# Shaping a minibinder for ribosomal protein bS6

The target is bS6, a protein of the small ribosomal subunit, from a Candidatus Saccharibacteria bacterium.

Target sequence: MRNYEIAVVLHPDLEIDLAATLEKIENIITKNGGKINKKDNWGKRKLAYKINKQDWGIYVFYEVSIDGVKVNKINQTLRITEEVMRYLIVSLENIRYINKPQKKSTTKPKASKEVKETKEGDKE

The site is a face of β-strands that mixes hydrophobic and charged side chains, together with two flanking loop segments. The binder is a helical protein of 86 residues.

Starting design: GEEEKEMKRLIKRLRRMAAYLGLDLEDEKDEEIKKYVKEFIKIVNKPEVSEKQIKEAIEKLKILKELYERRGREEMYEPVKKFLNQ

The two are predicted to dock like this:
């Protein structure tokens, strides 16, 4: 089990029955053994550029715990989910705050977008 | 200690902002905005982040706030402004 952030931009017309859409997305996560730890609904927001001919999108952020081997399945399912206009899955592992020199590195995305990685290190 | 916990919370907030900006990056057409968004994301998504790098990331958000304002991108300007005022 590793921690991830799943961010979605939903079609604005879904605002009328948002709960049904969020349940669908949450079931994609839980069906693959994921646990939803936090949900942050930013609501309907104006887009800087049109997505799917829409000027608005509904932004929702999930913090989840998922077995790393299952993340690709969730990625594939979200990619074909019509309600989701855009999404990102980003690793939240290893938030390390350090005061030591750090060499520059080239990191690469492994999800459909490039925002990724960290090792586990933040506990409450 | 308490300072370490605060910095971890700040890094977490920075990563949330990076996710938000990253969702729009594919459709962004302004090359200067794209440059600073990419640089910001690259810093905050490193496995290890120093205090100097946190300050650098915040400076890039300040630049992005100004760019969004000048370009009339109110929808991007407001969340970045709100972040920086906290």
């Amino acid at each position: 089990m590793r921690n991830y952030e799943i961010a979605v931009v939903l079609h604005p017309d879904l605002e009328i029955d948002l709960a049904a859409t969020l349940e669908k997305i949450e079931n994609i996560i839980t069906k693959n053994g994921g646990k939803i730890n936090k949900k942050d609904n930013w609501g309907k927001r104006k887009l800087a550029y049109k997505i799917n001919k829409q000027d608005w999108g509904i932004y929702v952020f999930y913090e989840v715990s998922i077995d790393g081997v299952k993340v690709n399945k969730i990625n594939q399912t979200l990619r074909i989910t019509e309600e989701v206009m855009r999404y990102l899955i980003v690793s939240l592992e290893n938030i390390r705050y350090i005061n030591k020199p750090q060499k520059k590195s080239t990191t690469k995305p492994k999800a459909s977008k490039e925002v990724k990685e960290t090792k586990e290190g933040d506990k409450e | 200690g308490e300072e370490e916990k605060e910095m971890k919370r700040l890094i977490k907030r920075l990563r949330r902002m990076a996710a938000y900006l990253g969702l729009d990056l594919e459709d962004e057409k302004d090359e200067e905005i794209k440059k600073y968004v990419k640089e910001f994301i690259k810093i905050v998504n490193k496995p290890e982040v120093s205090e100097k790098q946190i300050k650098e990331a915040i400076e890039k958000l300040k630049i992005l706030k100004e760019l969004y304002e000048r370009r009339g991108r109110e929808e991007m300007y407001e969340p970045v402004k709100k972040f920086l005022n906290q």

All structures and binding changes here are computed, not measured in the lab. Each step applies one or more swaps to the best design so far, and swapped residues always belong to the binder.

## Around the target's Ile95 and Tyr97

Step 1 examines Ser50→Thr. Predicted binding is essentially unaffected. In this binder loop, serine only grazes the target, while threonine's extra methyl group may help it rest against the target's Ile98. Contacts elsewhere are both gained and lost, and the starting design is retained.

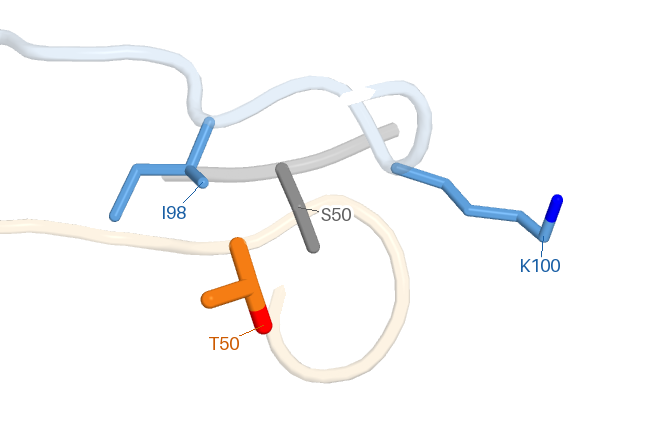
Ser50→Thr near the target's Ile98 and Lys100, with the old side chain gray, the new one orange and target residues blue. In every panel, a dashed line is a polar contact in that particular model; the text counts only contacts that most of the models share.

With Ile11→Leu, step 2, the binder is expected to bind much as before. On helix 1, isoleucine touches the target's Ile95 and Tyr97, whereas leucine reaches only Ile95. A similar hydrophobic side chain seems adequate, but the swap is not kept.

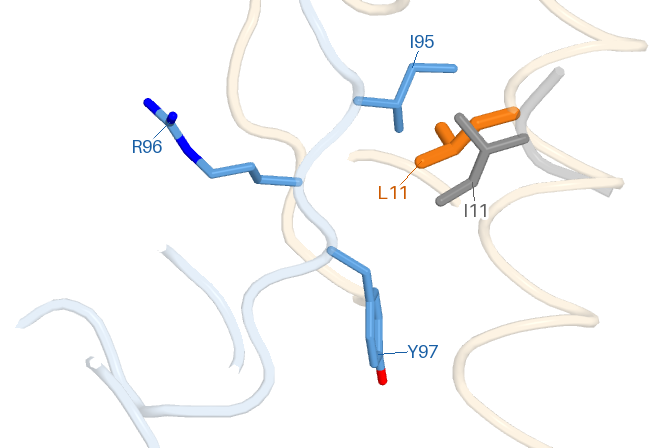
Ile11→Leu beside the target's Ile95, Arg96 and Tyr97.

Step 3 builds the Pro47→Lys variant. It is modelled as neither stronger nor weaker, and is set aside. Either loop residue merely brushes the target's Asn94 and Arg96. The binder's Val49 loses its backbone hydrogen bond to the target's Ile98, at no evident cost.

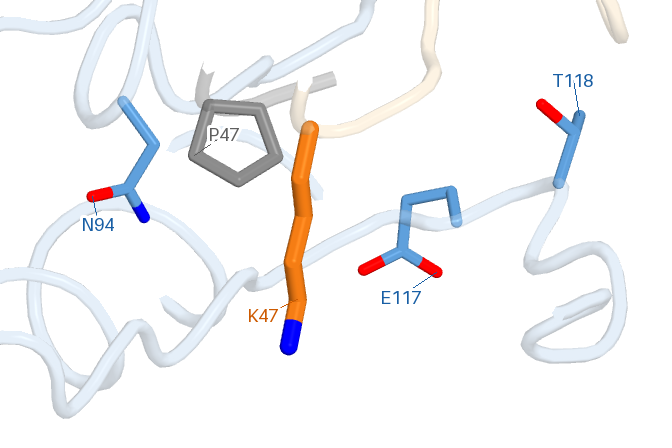
Pro47→Lys with the target's Asn94, Glu117 and Thr118.

## Helix 1 and the strand face

Step 4 examines Arg15→Phe/Glu28→Thr. Predicted binding is diminished. Beforehand, Arg15 on helix 1 lies against the target's Ile95, and the loop residue Glu28 hydrogen-bonds to the target's Tyr49. Threonine may be too short for that bond, or phenylalanine too rigid a replacement for arginine. The variant cannot be placed reliably, so neither swap can be singled out, and both are dropped.

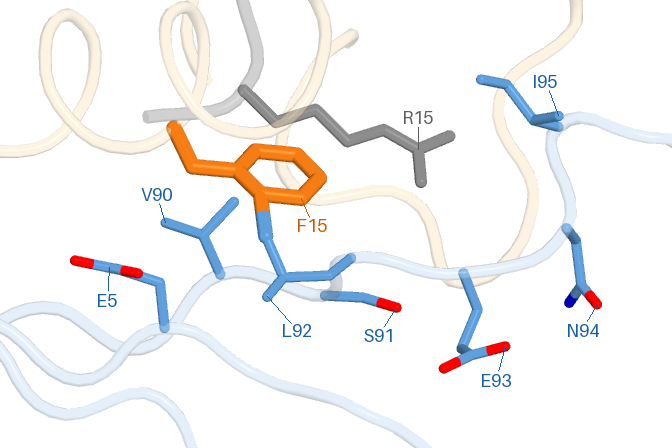
Arg15→Phe near the target's Glu5 and its stretch from Val90 to Ile95.

With Arg16→His/Glu48→Leu, step 5, the binder is predicted to bind less avidly. Arg16 on helix 1 forms salt bridges with the target's Glu5, Asp40 and Glu63, while Glu48, in a loop, pairs with the target's Arg96. The discarded variant's position is uncertain, but both swaps remove a complementary charge, so either could be responsible.

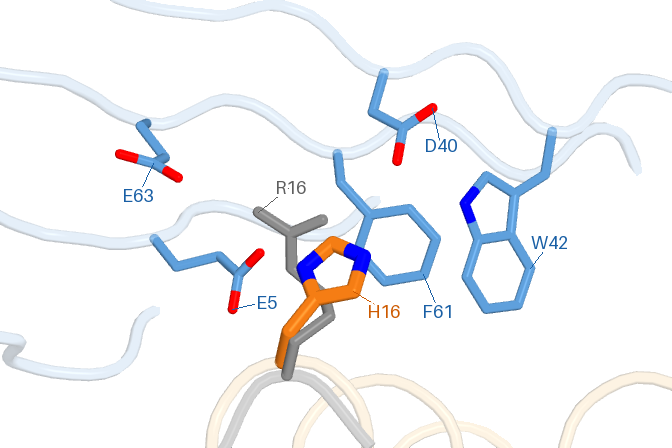
Arg16→His among the target's Glu5, Asp40, Trp42, Phe61 and Glu63.

Step 6 builds Tyr20→Leu/Lys38→His. It is computed to be a far weaker binder and is rejected. Tyr20 on helix 1 nestles among the target's Trp42, Tyr59 and Phe61, whereas the binder's Lys38, on helix 2, has no stable partner on the target. Lost aromatic packing is the likelier cause, though the swaps are not separated and no dependable complex emerges.

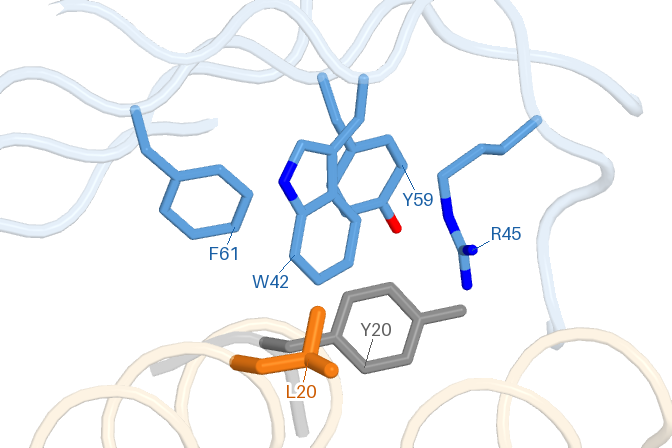
Tyr20→Leu beside the target's Trp42, Arg45, Tyr59 and Phe61.

Step 7 examines Glu4→Leu/Pro79→Gly. Predicted binding is greatly diminished. Glu4, early in helix 1, rests on the target's Tyr97, and Pro79 in helix 4 hardly reaches the target's Arg45. These modest contacts do not explain so large a loss. The variant has no clear placement and is dropped.

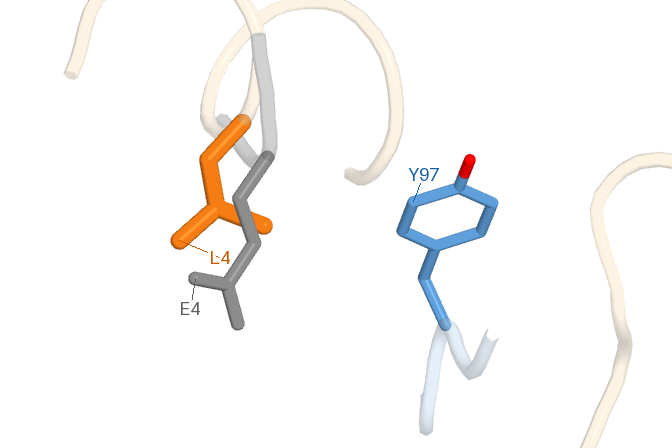
Glu4→Leu near the target's Tyr97, with the variant laid onto the earlier design's pose.

With Leu23→Ile, step 8, the binder is expected to bind less avidly. Leu23 on helix 1 fills a largely hydrophobic patch formed by the target's Ala7, Val9, Tyr59, Phe61, Arg86, Tyr87 and Leu88. Isoleucine has the same size but branches closer to the backbone, so shape probably matters, although its contacts cannot be assigned with confidence. Leucine stays.

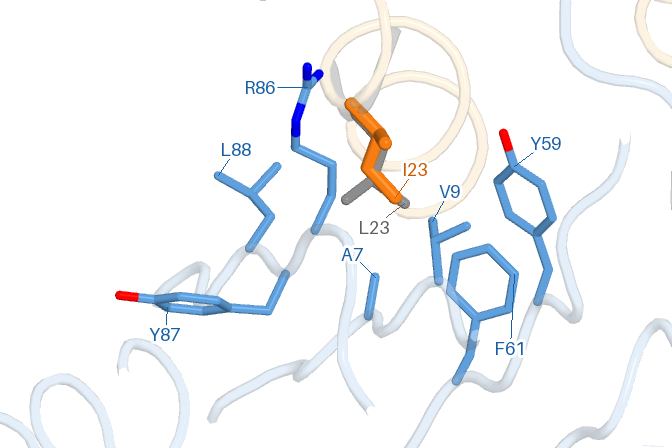
Leu23→Ile among the target's Ala7, Val9, Tyr59, Phe61 and Leu88.

## The target's Tyr49 loop and neighboring strands

Step 9 builds Ala19→Ser/Glu75→Pro, still from the starting design. It is predicted to be a far stronger binder and becomes the best design so far. On helix 1, alanine only skims the strands, whereas serine hydrogen-bonds to the target's Glu5 and lies against its Phe61. On helix 4, proline meets the target's Lys46, Leu47 and Ala48, as glutamate does. The small hydroxyl may supply a useful polar partner, and proline may stiffen the local backbone, but the credit cannot be assigned to either.

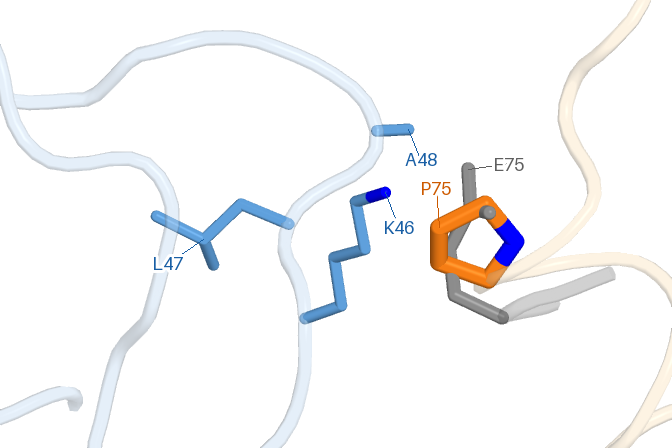
Glu75→Pro against the target's Lys46, Leu47 and Ala48.

Step 10 examines Asp24→Met. Predicted binding is enhanced, and the swap is carried forward with the previous pair. Asp24 on helix 1 hydrogen-bonds to the target's Tyr59 in the starting design, but has no consistent contact after step 9. Methionine reaches the target's Leu47, Tyr49 and Ile51. The gain plausibly comes from replacing an unpaired charge with a flexible, nonpolar chain that covers this hydrophobic surface.

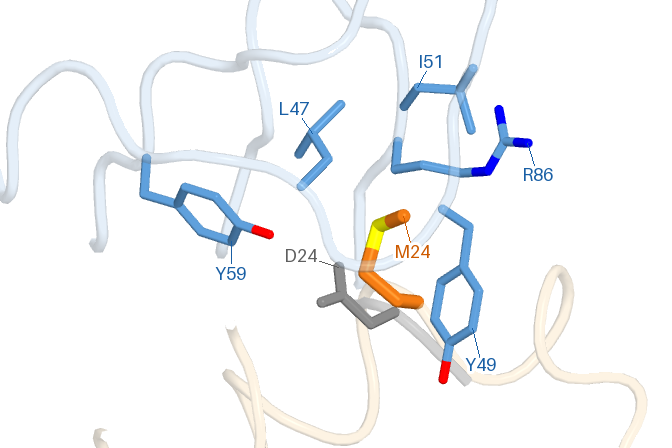
Asp24→Met with the target's Leu47, Tyr49, Ile51, Tyr59 and Arg86.

## Along the target's Glu93 to Ile98 segment

With Glu51→Lys, step 11, the binder is expected to bind just as before. Both side chains, on helix 3, lean on the target's Tyr97, suggesting that the sign of the charge matters little here. Glutamate is retained.

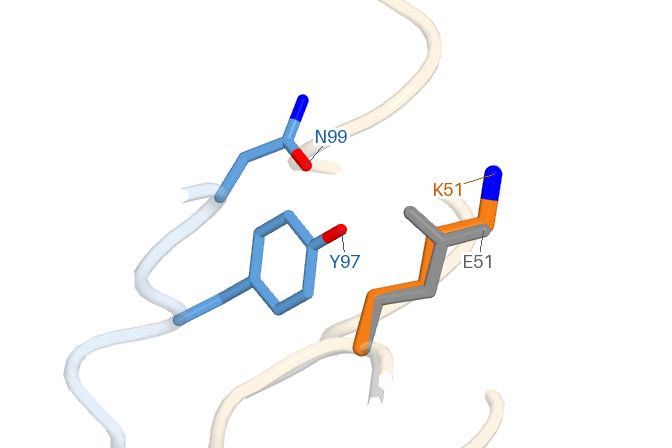
Glu51→Lys near the target's Tyr97 and Asn99, with the old binder laid onto the new pose.

Step 12 builds the Lys12→Glu variant. It is modelled as the weaker binder and is dropped. Lys12 on helix 1, initially paired with the target's Glu63, by now only grazes the target's Ile95, and glutamate scarcely meets the target's Lys38. The binder shifts, however, and its Met7 and Ile11 lose their hold on the target's Ile95 and Tyr97 region. Repulsion from the acidic strand residues is one possible cause.

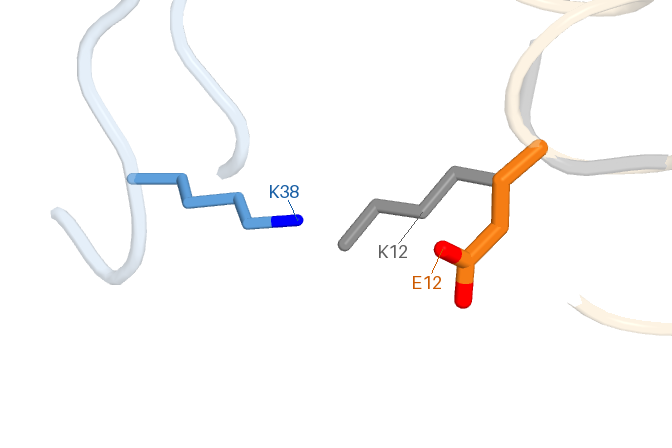
Lys12→Glu near the target's Lys38, with the old binder laid onto the new pose.

Step 13 examines Pro47→Gln. Computed binding is about the same, so proline stays. In the best design so far, Pro47 makes a backbone hydrogen bond with the target's Arg96. Glutamine preserves this bond, which needs no particular side chain, and adds a contact with the target's Glu93 that brings no apparent benefit.

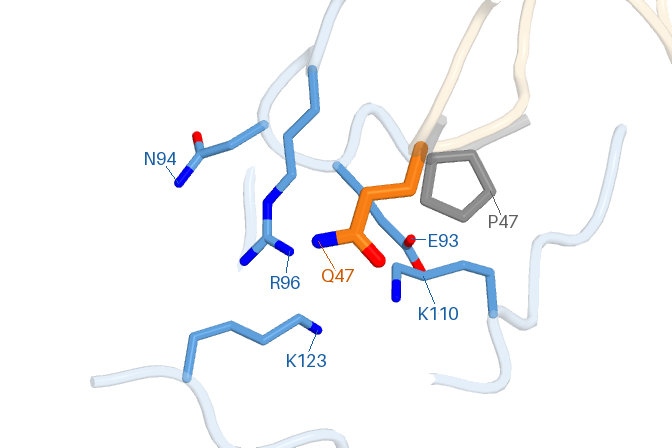
Pro47→Gln near the target's Glu93, Asn94 and Arg96, with the old binder laid onto the new pose.

## The acidic and aromatic patches and the Tyr97 edge

With Arg16→Gln/Leu23→Ile, step 14, the binder is predicted to bind far less avidly. Glutamine replaces the salt bridges to the target's Glu5 and Asp40 with a hydrogen bond to Asp40, and isoleucine misses the target's Tyr59 and Phe61. The binder also moves, detaching its Met7 and Ile11 from the target. Both swaps may contribute, and neither is kept.

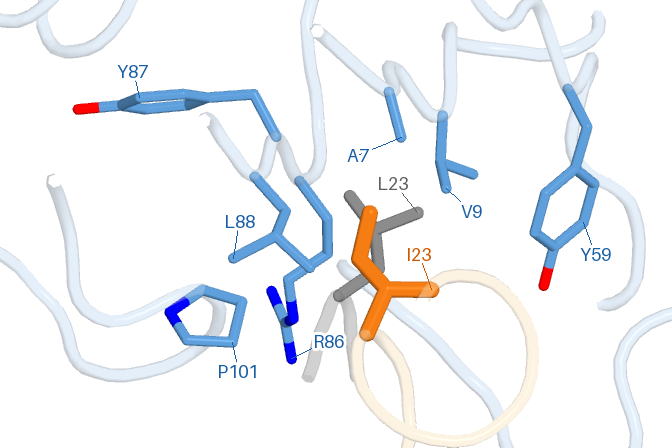
Leu23→Ile with the target's Ala7, Val9, Tyr59, Arg86, Tyr87 and Leu88.

Step 15 builds Glu51→Gln. The variant is predicted to be neither stronger nor weaker, and is not adopted. Glutamine maintains the contact with the target's Tyr97, so negative, positive and neutral side chains all appear acceptable here.

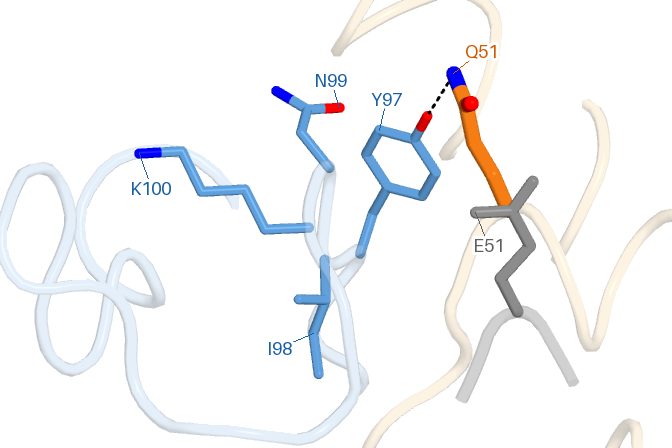
Glu51→Gln beside the target's Tyr97, Ile98, Asn99 and Lys100.

Step 16 examines Lys12→Glu/Arg16→Ile. Modelled binding is sharply diminished, and the pair is rejected. No trustworthy placement emerges, but isoleucine cannot reproduce arginine's salt bridges to the target's Glu5 and Asp40. Since Lys12→Glu alone costs less, losing Arg16 probably adds to the damage.

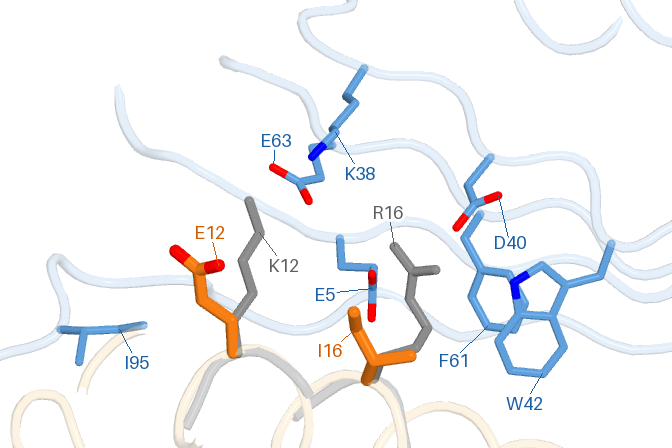
Lys12→Glu/Arg16→Ile near the target's Glu5, Lys38, Asp40, Trp42 and Phe61, with the variant laid onto the earlier design's pose.

With Ile11→Leu, step 17, now made on the best design so far, the binder is expected to bind as before. As in step 2, leucine keeps the target's Ile95 and gives up its Tyr97, so that particular contact seems dispensable. Isoleucine remains.

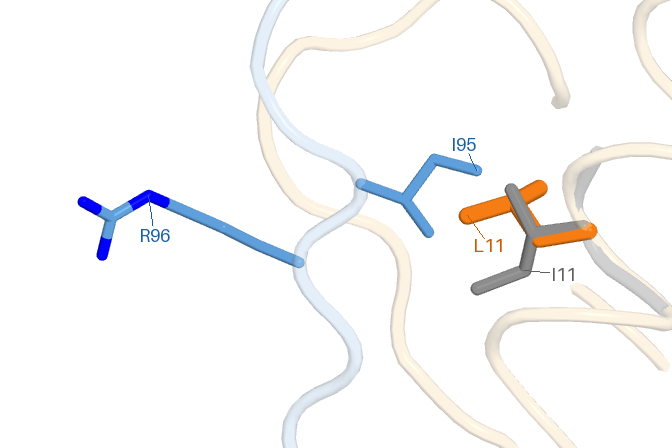
Ile11→Leu near the target's Ile95 and Arg96, with the old binder laid onto the new pose.

Step 18 builds Arg16→Lys. It is computed to be a far weaker binder and is discarded. Lysine still pairs with the target's Asp40 and touches its Trp42 and Phe61, but loses Glu5. The binder shifts, its Asn45 meeting the target's Ile95 as its Met7 and Ile11 let go. Positive charge alone seems insufficient: arginine's broad guanidinium group can span neighboring carboxylates more readily than lysine's compact amine.

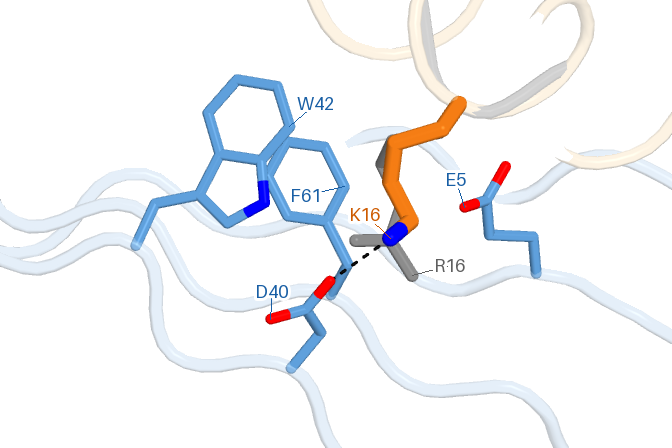
Arg16→Lys among the target's Glu5, Asp40, Trp42 and Phe61, with the old binder laid onto the new pose.

Step 19 examines Arg16→Tyr. Predicted binding is greatly diminished, and arginine stays. Tyrosine lies against the target's Glu5 and Phe61, but forms no salt bridges and loses Trp42. The binder again shifts and releases its Met7 and Ile11 contacts, suggesting that Arg16 helps position the whole helix.

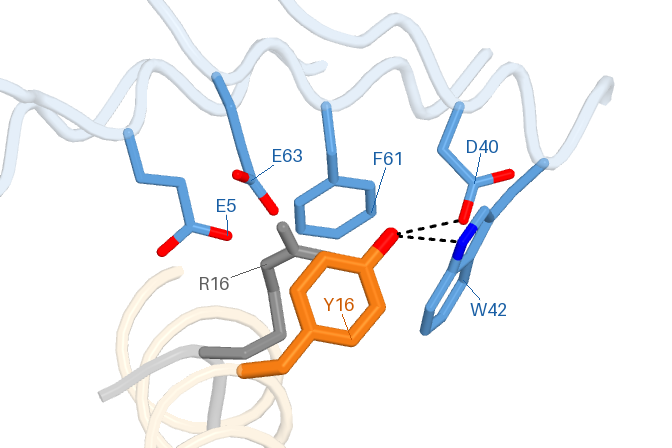
Arg16→Tyr among the target's Glu5, Asp40, Trp42, Phe61 and Glu63.

## The whole interface

The best design overall comes from step 10. It carries Ala19→Ser/Asp24→Met/Glu75→Pro and is predicted to bind far better than the starting design, with a confidently modelled interface.

Final design: GEEEKEMKRLIKRLRRMASYLGLMLEDEKDEEIKKYVKEFIKIVNKPEVSEKQIKEAIEKLKILKELYERRGREPMYEPVKKFLNQ

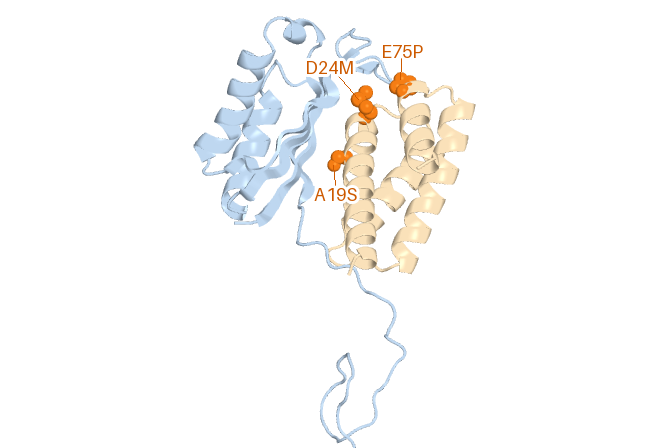
The final complex, with the target pale blue, the binder pale orange and the side chains that differ from the start as orange spheres.

The predictions favor a helix that matches the target's strand face patch by patch. Binder position 16 calls for arginine, bridging the target's Glu5 and Asp40 while lying on its Trp42 and Phe61. Position 23 prefers leucine in the hydrophobic patch, position 24 benefits from methionine against the target's Leu47, Tyr49 and Ile51, and position 20 probably needs its aromatic ring. Serine at 19 and proline at 75 are favored as a pair.

At the edge, the binder's Met7 and Ile11 cover the target's Ile95 and Tyr97 region, while the binder's Pro47 and Val49 make backbone hydrogen bonds to the same segment. Binder positions 11, 47, 50 and 51 tolerate the swaps tried, without predicted gain. The predictions argue against replacing Arg16, placing glutamate at position 12, or assuming that look-alike swaps such as arginine to lysine and leucine to isoleucine are safe at the center of the interface.